# A nanobody against a Borreliaceae integrase family protein

The surface this binder covers spans parts of two helices, a stretch of β-strands and the adjoining loops, and it mixes charged side chains with aromatic and aliphatic ones. It belongs to an integrase family protein from Borreliaceae, of which the sequence here may be a single domain. The binder is a nanobody of 114 residues, with three binding loops, CDR1 to CDR3, set on a framework.

Target sequence: MKSTKKPTNKYQHKLIVLISTLNYMNLNLEQYTQSDILYYFNNNMKRNGQKPVKLKTLQSYLYKLKKEFKITINYHRHLGVNMGTEIYYELKYPKKECYSIINKLFRDKKANRHKNRVNEYLKKNL

Starting nanobody: QVQLVETGGGLVQPGGSLRLSCTASGFTLSYYRTTWYRQAPGKQRELVAVINSRRDNKNYTDSVRGRFTISRDNTKNMVYLQMNSLKPEDTAVYYCNVYDEDSWGQGTQVTVSS

A model of the two together, with the target as the first chain:
Amino acid sequence: MKSTKKPTNKYQHKLIVLISTLNYMNLNLEQYTQSDILYYFNNNMKRNGQKPVKLKTLQSYLYKLKKEFKITINYHRHLGVNMGTEIYYELKYPKKECYSIINKLFRDKKANRHKNRVNEYLKKNL
Amino acid sequence: QVQLVETGGGLVQPGGSLRLSCTASGFTLSYYRTTWYRQAPGKQRELVAVINSRRDNKNYTDSVRGRFTISRDNTKNMVYLQMNSLKPEDTAVYYCNVYDEDSWGQGTQVTVSS
């Protein structure tokens, strides 16, 4: 990358790290579980100077990537008779586009909150 | 820089079939996860199908599951996308890629006429 700008929002940064983690795992691993995602994610968090999260927190992030941000698709792989199913989290777009989507949504949320505060101030002072 | 060439696109009627090919030069495709993407006018490039380094690890986006099949022929250094039961919604430029978000081929146009 020519330039890497860390998001100042810690939640935003964690989502970026999760996308990077999923991309790496999908590229390099044939099979994985949520526990594997947690392991790799927390290692990447440590490399970025951030504290690890628990599985429940990771599951919340995975849910939001699918439902709120709509940048992952989930599918179940049938492993045969008497085998369980595994949930796989494929990126719906190329990795860099996923980053852009996340970063834009957080910029838009910040801009909207500022606009609302200004509008409320103007209402009071008219 | 990886060079990939997509071929096999064309104009077909709804319900028809096409087979797309992804050919690599200068490297061996079987060492890499290969992904087919598609991009319709005015939309973002989206995942269609993926094949990992093993042939039995394949995944598809929901809208093509059961209609499209991704496969690899290591003797020809090629990856294929067999597209059956084509719909107008499948109209797009189709691209293959092997983990290089900065390097895209020209793609191959698929048009499903209504």
């Amino acid at each position: 990358m020519k330039s890497t700008k860390k998001p100042t929002n810690k939640y935003q940064h964690k989502l970026i790290v999760l996308i990077s983690t999923l991309n790496y795992m999908n590229l390099n691993l044939e099979q994985y579980t949520q526990s594997d995602i947690l392991y790799y994610f927390n290692n990447n968090m440590k490399r970025n100077g951030q504290k690890p999260v628990k599985l429940k927190t990771l599951q919340s992030y995975l849910y939001k990537l699918k439902k709120e941000f709509k940048i992952t698709i989930n599918y179940h792989r049938h492993l045969g008779v008497n085998m369980g199913t595994e949930i796989y989290y494929e990126l719906k777009y190329p990795k860099k586009e996923c980053y852009s989507i996340i970063n834009k949504l957080f910029r838009d949320k910040k801009a909207n909150r500022h606009k609302n505060r200004v509008n409320e101030y103007l209402k009071k002072n008219l | 820089q990886v060079q990939l060439v997509e071929t096999g696109g064309g104009l077909v009627q709804p319900g028809g079939s096409l087979r797309l090919s992804c050919t690599a030069s200068g490297f061996t495709l079987s060492y890499y996860r290969t992904t087919w993407y598609r991009q319709a006018p005015g939309k973002q490039r989206e995942l269609v199908a993926v094949i990992n380094s093993r042939r039995d690890n394949k995944n598809y986006t929901d809208s093509v599951r059961g209609r499209f099949t991704i496969s690899r022929d290591n003797t020809k250094n090629m990856v294929y996308l067999q597209m059956n039961s084509l719909k107008p919604e499948d109209t797009a430029v189709y691209y293959c890629n092997v983990y290089d978000e900065d390097s895209w081929g020209q793609g191959t146009q698929v048009t499903v006429s209504s």

Numbering is sequential along each chain and follows no antibody scheme. All structures and outcomes here come from computation, and none from experiment. Each mutant is made from the running best and compared with it, and the starting nanobody is the first to hold that place.

## Contacts with the target's Glu90, Leu27 and Tyr75

The binder's Val50, in CDR2, grazes the target's Glu90. Would you expect V50S to loosen this binder's hold on the target?

Result: Yes, the predicted hold loosens, and the swap is dropped. The mutant has no reliable modelled pose, so its contacts are unknown. Serine is smaller and more polar than valine, and may fill this spot less well.

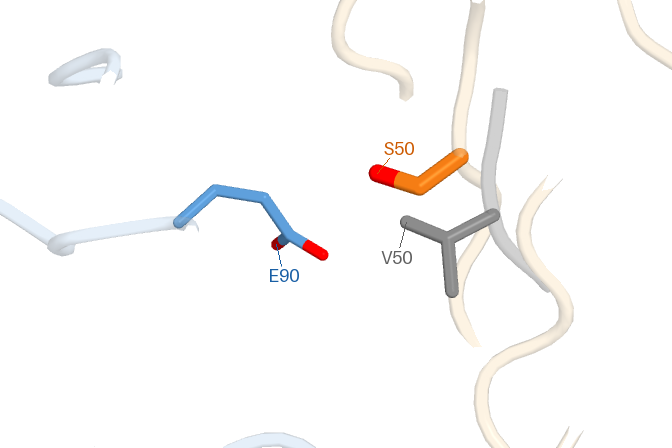
The V50S swap near Glu90, with the old side chain in gray, the new one in orange and the target's residues in blue. The close-ups each come from a single predicted structure, whose polar contacts are dashed; a bond that most other predictions lack is treated as absent in the text.

The binder's Tyr99, in CDR3, rests against the target's Leu27. Relative to the running best, would Y99F be expected to raise or lower binding?

Result: Lower it, most likely, so tyrosine stays. No trustworthy pose emerges. Phenylalanine keeps the ring and lacks only the hydroxyl, and the contact with Leu27 does not explain why that should matter.

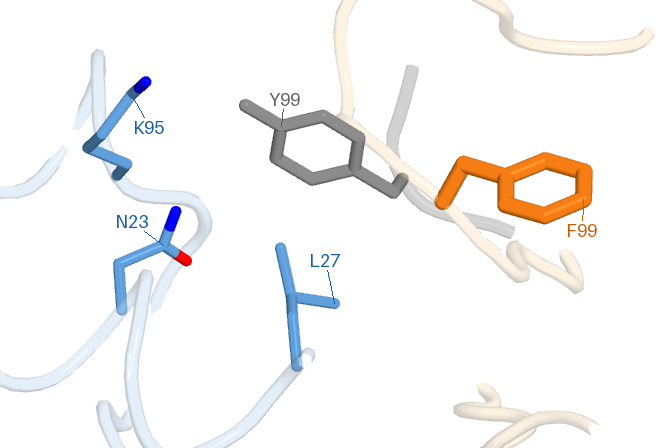
The Y99F swap with the target's Asn23, Leu27 and Lys95.

The binder's Asn59, in CDR2, lies against Tyr75 on a target strand. Would N59I likely compromise the binder's hold?

Result: Unlikely; the hold is predicted to tighten, and this mutant becomes the running best. Ile59 also packs against Tyr75, and a branched hydrocarbon probably suits the ring better than a polar amide. The gain comes despite losses elsewhere: the binder's Arg33 gives up a hydrogen bond to the target's Asn26 backbone, Asn57 loses one to Glu30, and Tyr99 eases off Leu27.

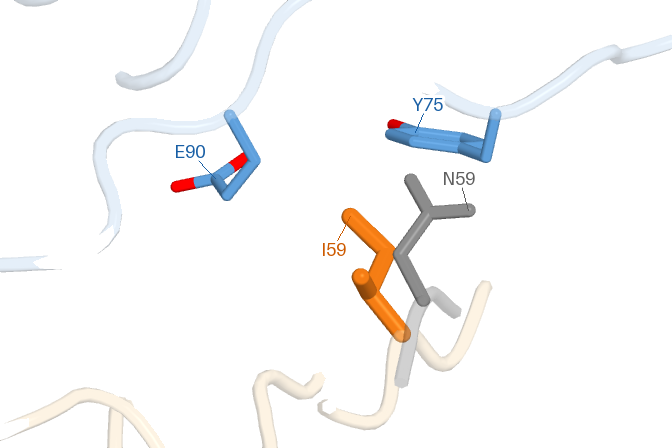
The N59I swap with the target's Tyr75 and Glu90.

In this running best, the binder's Val50 packs against the target's Glu90. After V50H, does the binder bind more or less avidly?

Result: Far less avidly, the model suggests, and valine stays. The complex cannot be placed with confidence. A bulky, polar ring may crowd the site, and since serine also fares worse, valine's modest size and nonpolar character both seem useful.

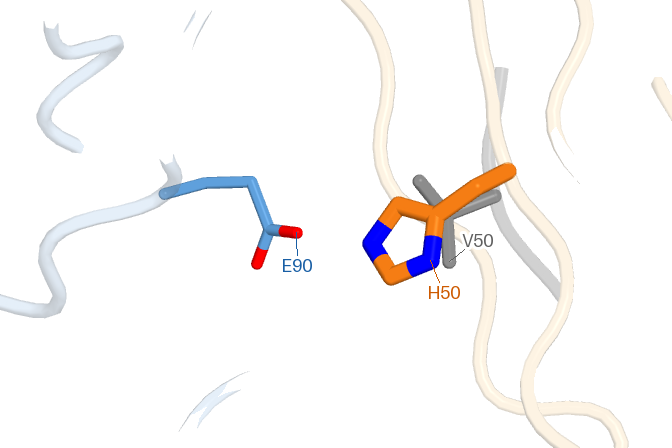
The V50H swap beside the target's Glu90.

The binder's Asp100, in CDR3, has no lasting contact with the target. Would you expect D100Y to loosen the hold?

Result: Yes, it loosens in the prediction, and the swap is set aside. There is no dependable pose, and no lost contact accounts for the outcome. Aspartate may help shape the loop or complement the target's nearby lysines from a distance.

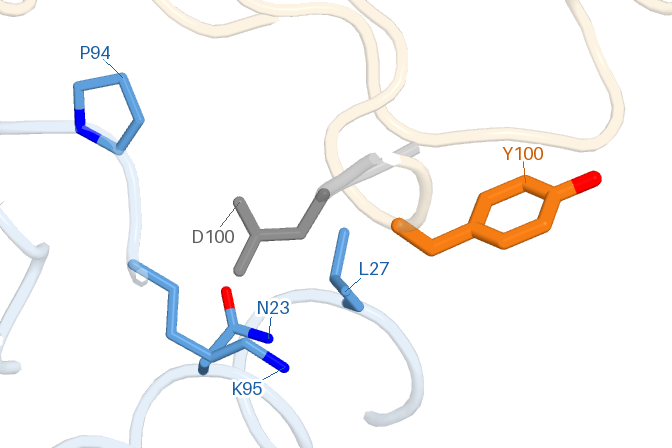
The D100Y swap with the target's Asn23, Leu27, Pro94 and Lys95.

The binder's Val50 sits against the target's Glu90, while its Asp100 makes no steady contact. Would V50R together with D100G be expected to raise or lower binding?

Result: Lower it, most likely by a wide margin, and neither swap is kept. The pose is unresolved. Arginine might in principle pair with Glu90, but it could be too long for the space, and glycine could slacken CDR3. Neither swap is tested alone, so the blame cannot be assigned.

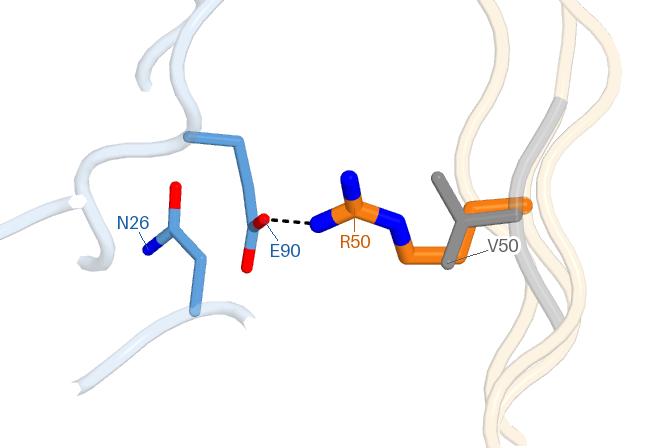
The V50R swap with the target's Asn26 and Glu90.

## CDR1 and the base of CDR3

The binder's Arg33, in CDR1, packs against the target's Asn26 and forms a salt bridge with Glu90. Would R33T likely compromise the hold?

Result: Yes, severely in the prediction, so arginine stays. The mutant finds no convincing pose. Threonine is short and uncharged, so it presumably cannot span the gap to Glu90 or offset its charge.

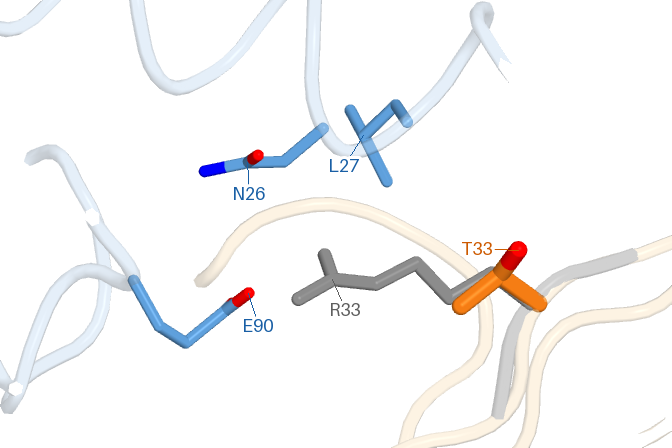
The R33T swap, laid onto the earlier design's pose, with the target's Asn26, Leu27 and Glu90.

Again the binder's Arg33 touches the target's Asn26 and pairs with Glu90. After R33L, does the binder bind more or less avidly?

Result: Much less avidly, by the computation, and this swap is dropped too. The pose is again uncertain. Leucine offers more nonpolar surface than threonine but no charge, so the two mutants together suggest that arginine's reach and salt bridge matter.

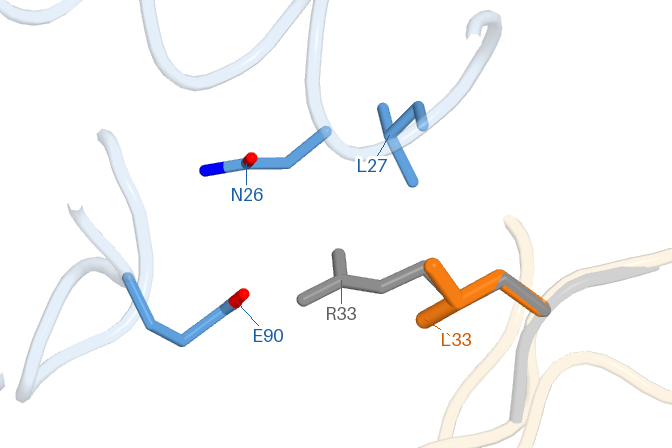
The R33L swap, laid onto the earlier design's pose, with the target's Asn26, Leu27 and Glu90.

The binder's Val98, at the start of CDR3, only brushes the target's Leu27. Would you expect V98L to loosen the hold?

Result: Yes, the modelled hold loosens, and valine remains. No reliable pose is found, and so faint a contact explains little. Valine branches close to the backbone and favors extended strands, so it may support the base of the loop better.

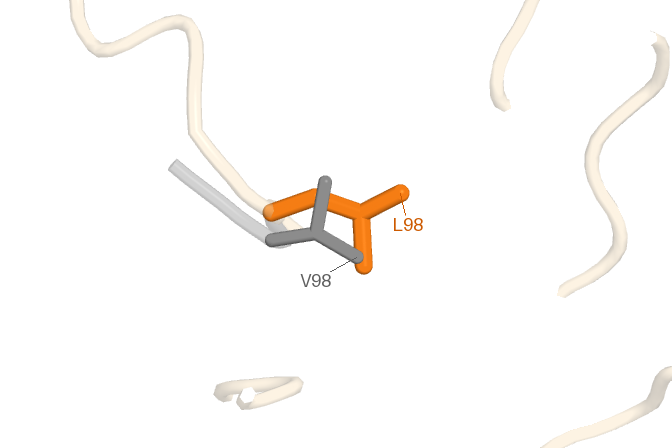
The V98L swap, with no target residue close enough to be drawn.

## CDR2 and the target's strands

The binder's Asn57, in CDR2, now makes only glancing contact with the target's Arg77. Relative to the running best, would N57F be expected to raise or lower binding?

Result: Raise it, most likely, and the mutant takes over as the running best. Phe57 packs against both Tyr75 and Arg77, and the binder's Ile59 gains contact with Glu90. An aromatic ring can lie against tyrosine and against arginine's flat, charged end, which plausibly explains the improvement.

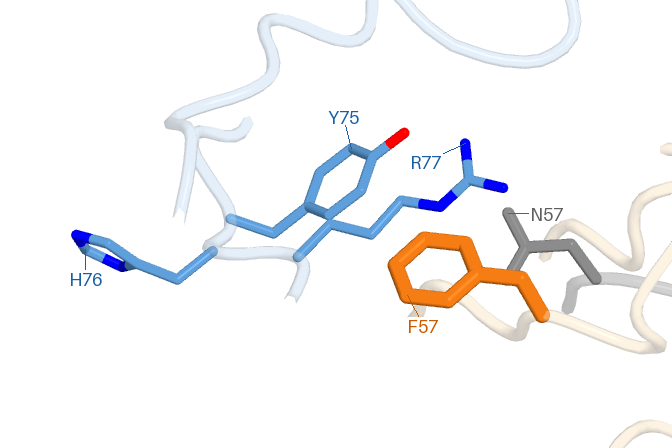
The N57F swap with the target's Tyr75, His76 and Arg77.

The binder's Arg55, in CDR2, hydrogen-bonds to the target's Gln31 and lies near the target's Arg77. Would R55Q likely compromise the hold?

Result: Unlikely; the hold is predicted to tighten, and Gln55 joins the running best. It makes no steady contact with the target. Relieving the repulsion between two arginines is apparently worth more than the lost hydrogen bond.

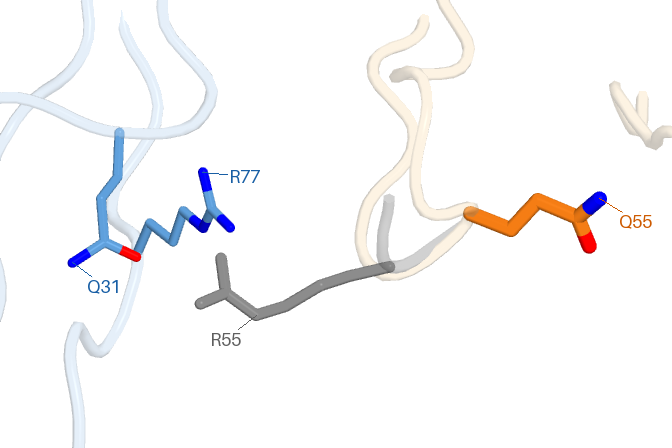
The R55Q swap with the target's Gln31 and Arg77.

The binder's Ile59 now packs against the target's Tyr75 and Glu90. After I59N, which restores the starting residue, does the binder bind more or less avidly?

Result: Far less avidly, the prediction says, so isoleucine stays. The mutant lacks a confident pose. Both directions of this swap favor isoleucine, which suggests that nonpolar packing on Tyr75 still counts with Phe57 alongside.

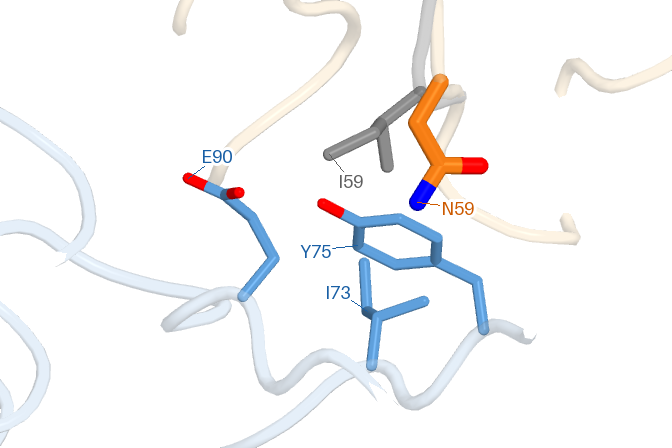
The I59N swap with the target's Ile73, Tyr75 and Glu90.

## CDR3 and the target's lysines

The binder's Glu101, in CDR3, packs against the target's Pro94 and hydrogen-bonds to the backbone of Lys95. Would you expect E101D to loosen the hold?

Result: No, the predicted hold is about the same, and the running best keeps glutamate. The shorter Asp101 has no steady contact, but the binder's Asp100 gains a salt bridge with Lys95. One acidic residue may be compensating for its neighbor.

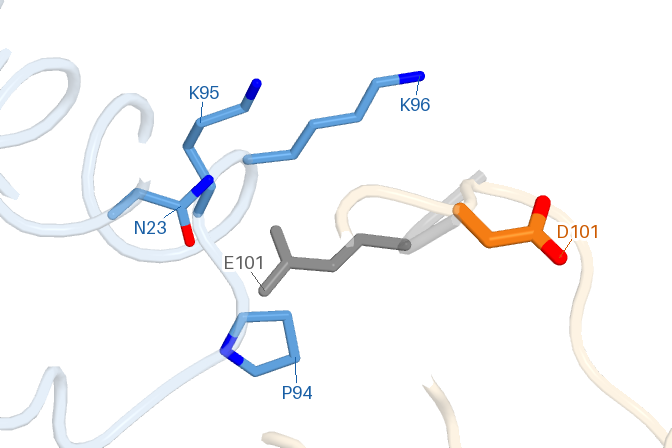
The E101D swap with the target's Asn23, Pro94, Lys95 and Lys96.

The binder's Ile59 lies against the target's Tyr75 and Glu90, and its Asp102, in CDR3, forms a salt bridge with Lys96. Would I59Y together with D102N be expected to raise or lower binding?

Result: Lower it sharply, most likely, and both swaps are discarded. No credible pose is obtained. Tyrosine may be too large for isoleucine's place, and asparagine cannot form the salt bridge, but this mutant cannot separate the two effects.

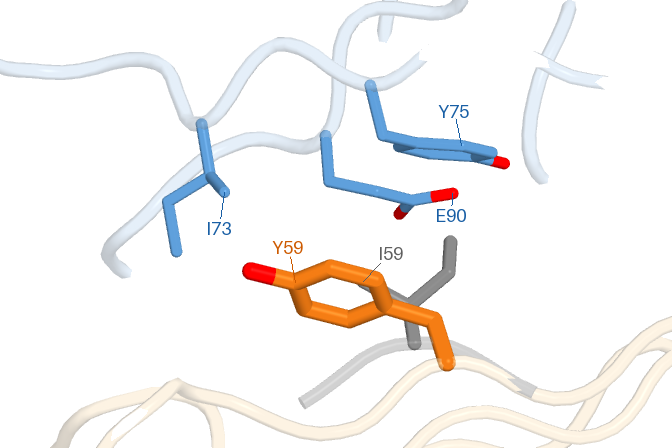
The I59Y swap with the target's Ile73, Tyr75 and Glu90.

The binder's Asp102 pairs with the target's Lys96. Would the charge reversal D102K likely compromise the hold?

Result: Unlikely; the predicted hold stays about the same, and the swap is not carried forward. Lys102 makes no steady contact, while the binder's Gln44 gains packing on the target's Tyr93 and its Asn52 gains a hydrogen bond to Glu30. The salt bridge seems dispensable, which casts suspicion on I59Y in the previous mutant without proving it responsible.

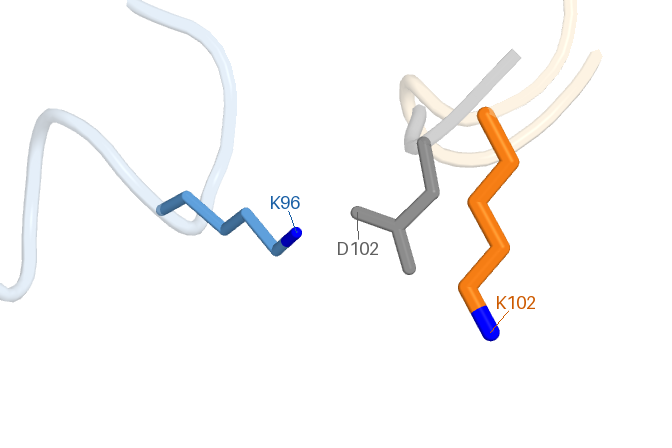
The D102K swap beside the target's Lys96.

## Around the target's Glu30 and Leu27

The binder's Asp56, in CDR2, sits near the target's Glu30, another negative charge. After D56N, does the binder bind more or less avidly?

Result: Less avidly, the model indicates, so aspartate stays. Asn56 just reaches the target's Arg77. The contacts do not explain the loss, though aspartate may steady the CDR2 turn or attract Arg77 enough to outweigh the repulsion.

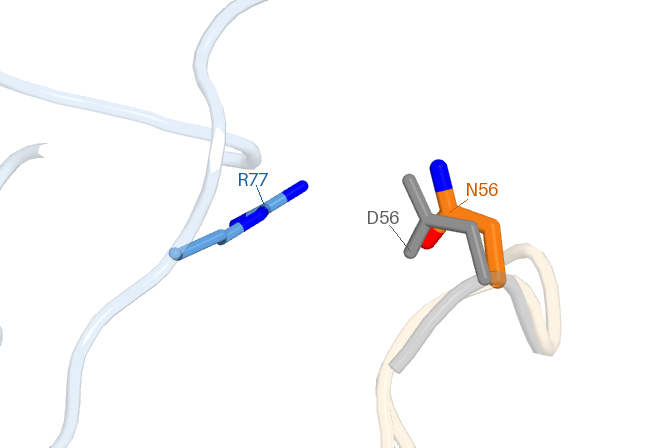
The D56N swap beside the target's Arg77.

The binder's Asn52, in CDR2, lightly touches the target's Glu30 and Arg77, and its Tyr99 now only skims Leu27. Would you expect N52T together with Y99G to loosen the hold?

Result: No, the predicted hold tightens greatly, and both swaps enter the running best. Thr52 hydrogen-bonds to Glu30, while Gly99 still grazes Leu27. The binder's Gln44 gains a hydrogen bond to Glu97 and its Glu101 gains one to the Lys96 backbone, although Ile59 loses its packing on Glu90. Threonine's hydroxyl may suit the carboxylate, and glycine may let CDR3 settle, but neither swap can be credited alone.

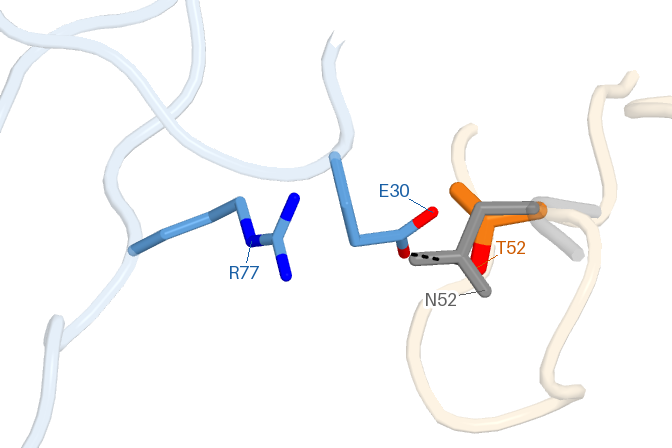
The N52T swap with the target's Glu30 and Arg77.

The binder's Gly99 makes only slight contact with the target's Leu27. Relative to the running best, would G99W be expected to raise or lower binding?

Result: Lower it, most likely, and glycine stays. For all its size, Trp99 does no more than brush Leu27, and the binder's Gln44 loses its hydrogen bond to Glu97. The ring may disturb how the binder sits while adding little packing.

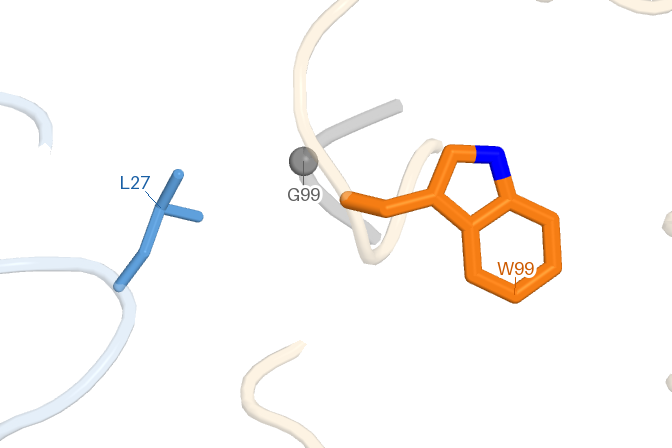
The G99W swap beside the target's Leu27.

## The whole interface

The best design overall carries N52T, R55Q, N57F, N59I and Y99G. It is predicted to bind far better than the starting nanobody, and its interface is modelled with confidence.

Final nanobody: QVQLVETGGGLVQPGGSLRLSCTASGFTLSYYRTTWYRQAPGKQRELVAVITSRQDFKIYTDSVRGRFTISRDNTKNMVYLQMNSLKPEDTAVYYCNVGDEDSWGQGTQVTVSS

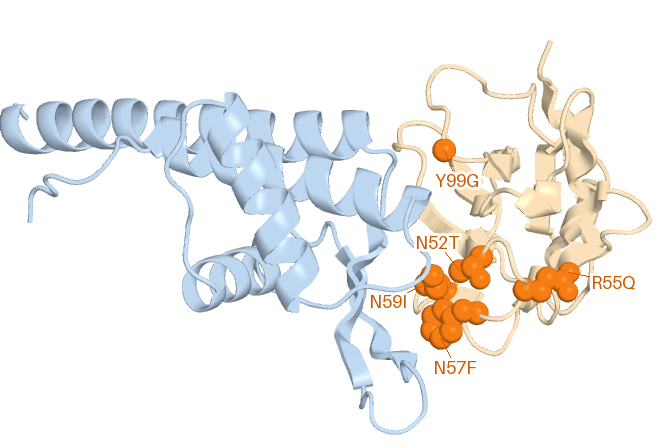
The whole final complex, with the target in pale blue, the binder in pale orange and the side chains that differ from the start as orange spheres.

The predictions favor a binder with arginine at 33, reaching the target's Asn26 and Leu27 and pairing with Glu90, and a compact valine at 50. On the target's strands they favor nonpolar packing, with isoleucine at 59 against Tyr75 and an aromatic ring at 57 against Tyr75 and Arg77. The target's Glu30 takes hydrogen bonds from the binder's Thr52 and Ser53, and position 55 does better with neutral glutamine than with arginine.

The binder's framework also carries part of the modelled interface, though no mutant tests it. Tyr37, Arg45 and Trp104 pack against the target's Pro94, Leu47 makes a backbone hydrogen bond with Lys92, and Gln44 meets Tyr93, Glu97 and Ile101. In CDR3, Glu101 and Asp102 engage the target's Lys95 and Lys96, but each tolerates the one swap tried there alone.

The predictions argue against losing Arg33, putting serine or histidine at 50, returning to asparagine at 59, or choosing phenylalanine or tryptophan at 99, where the best design has glycine. They also favor keeping the binder's Asp56, Val98 and Asp100, even though these touch the target little or not at all.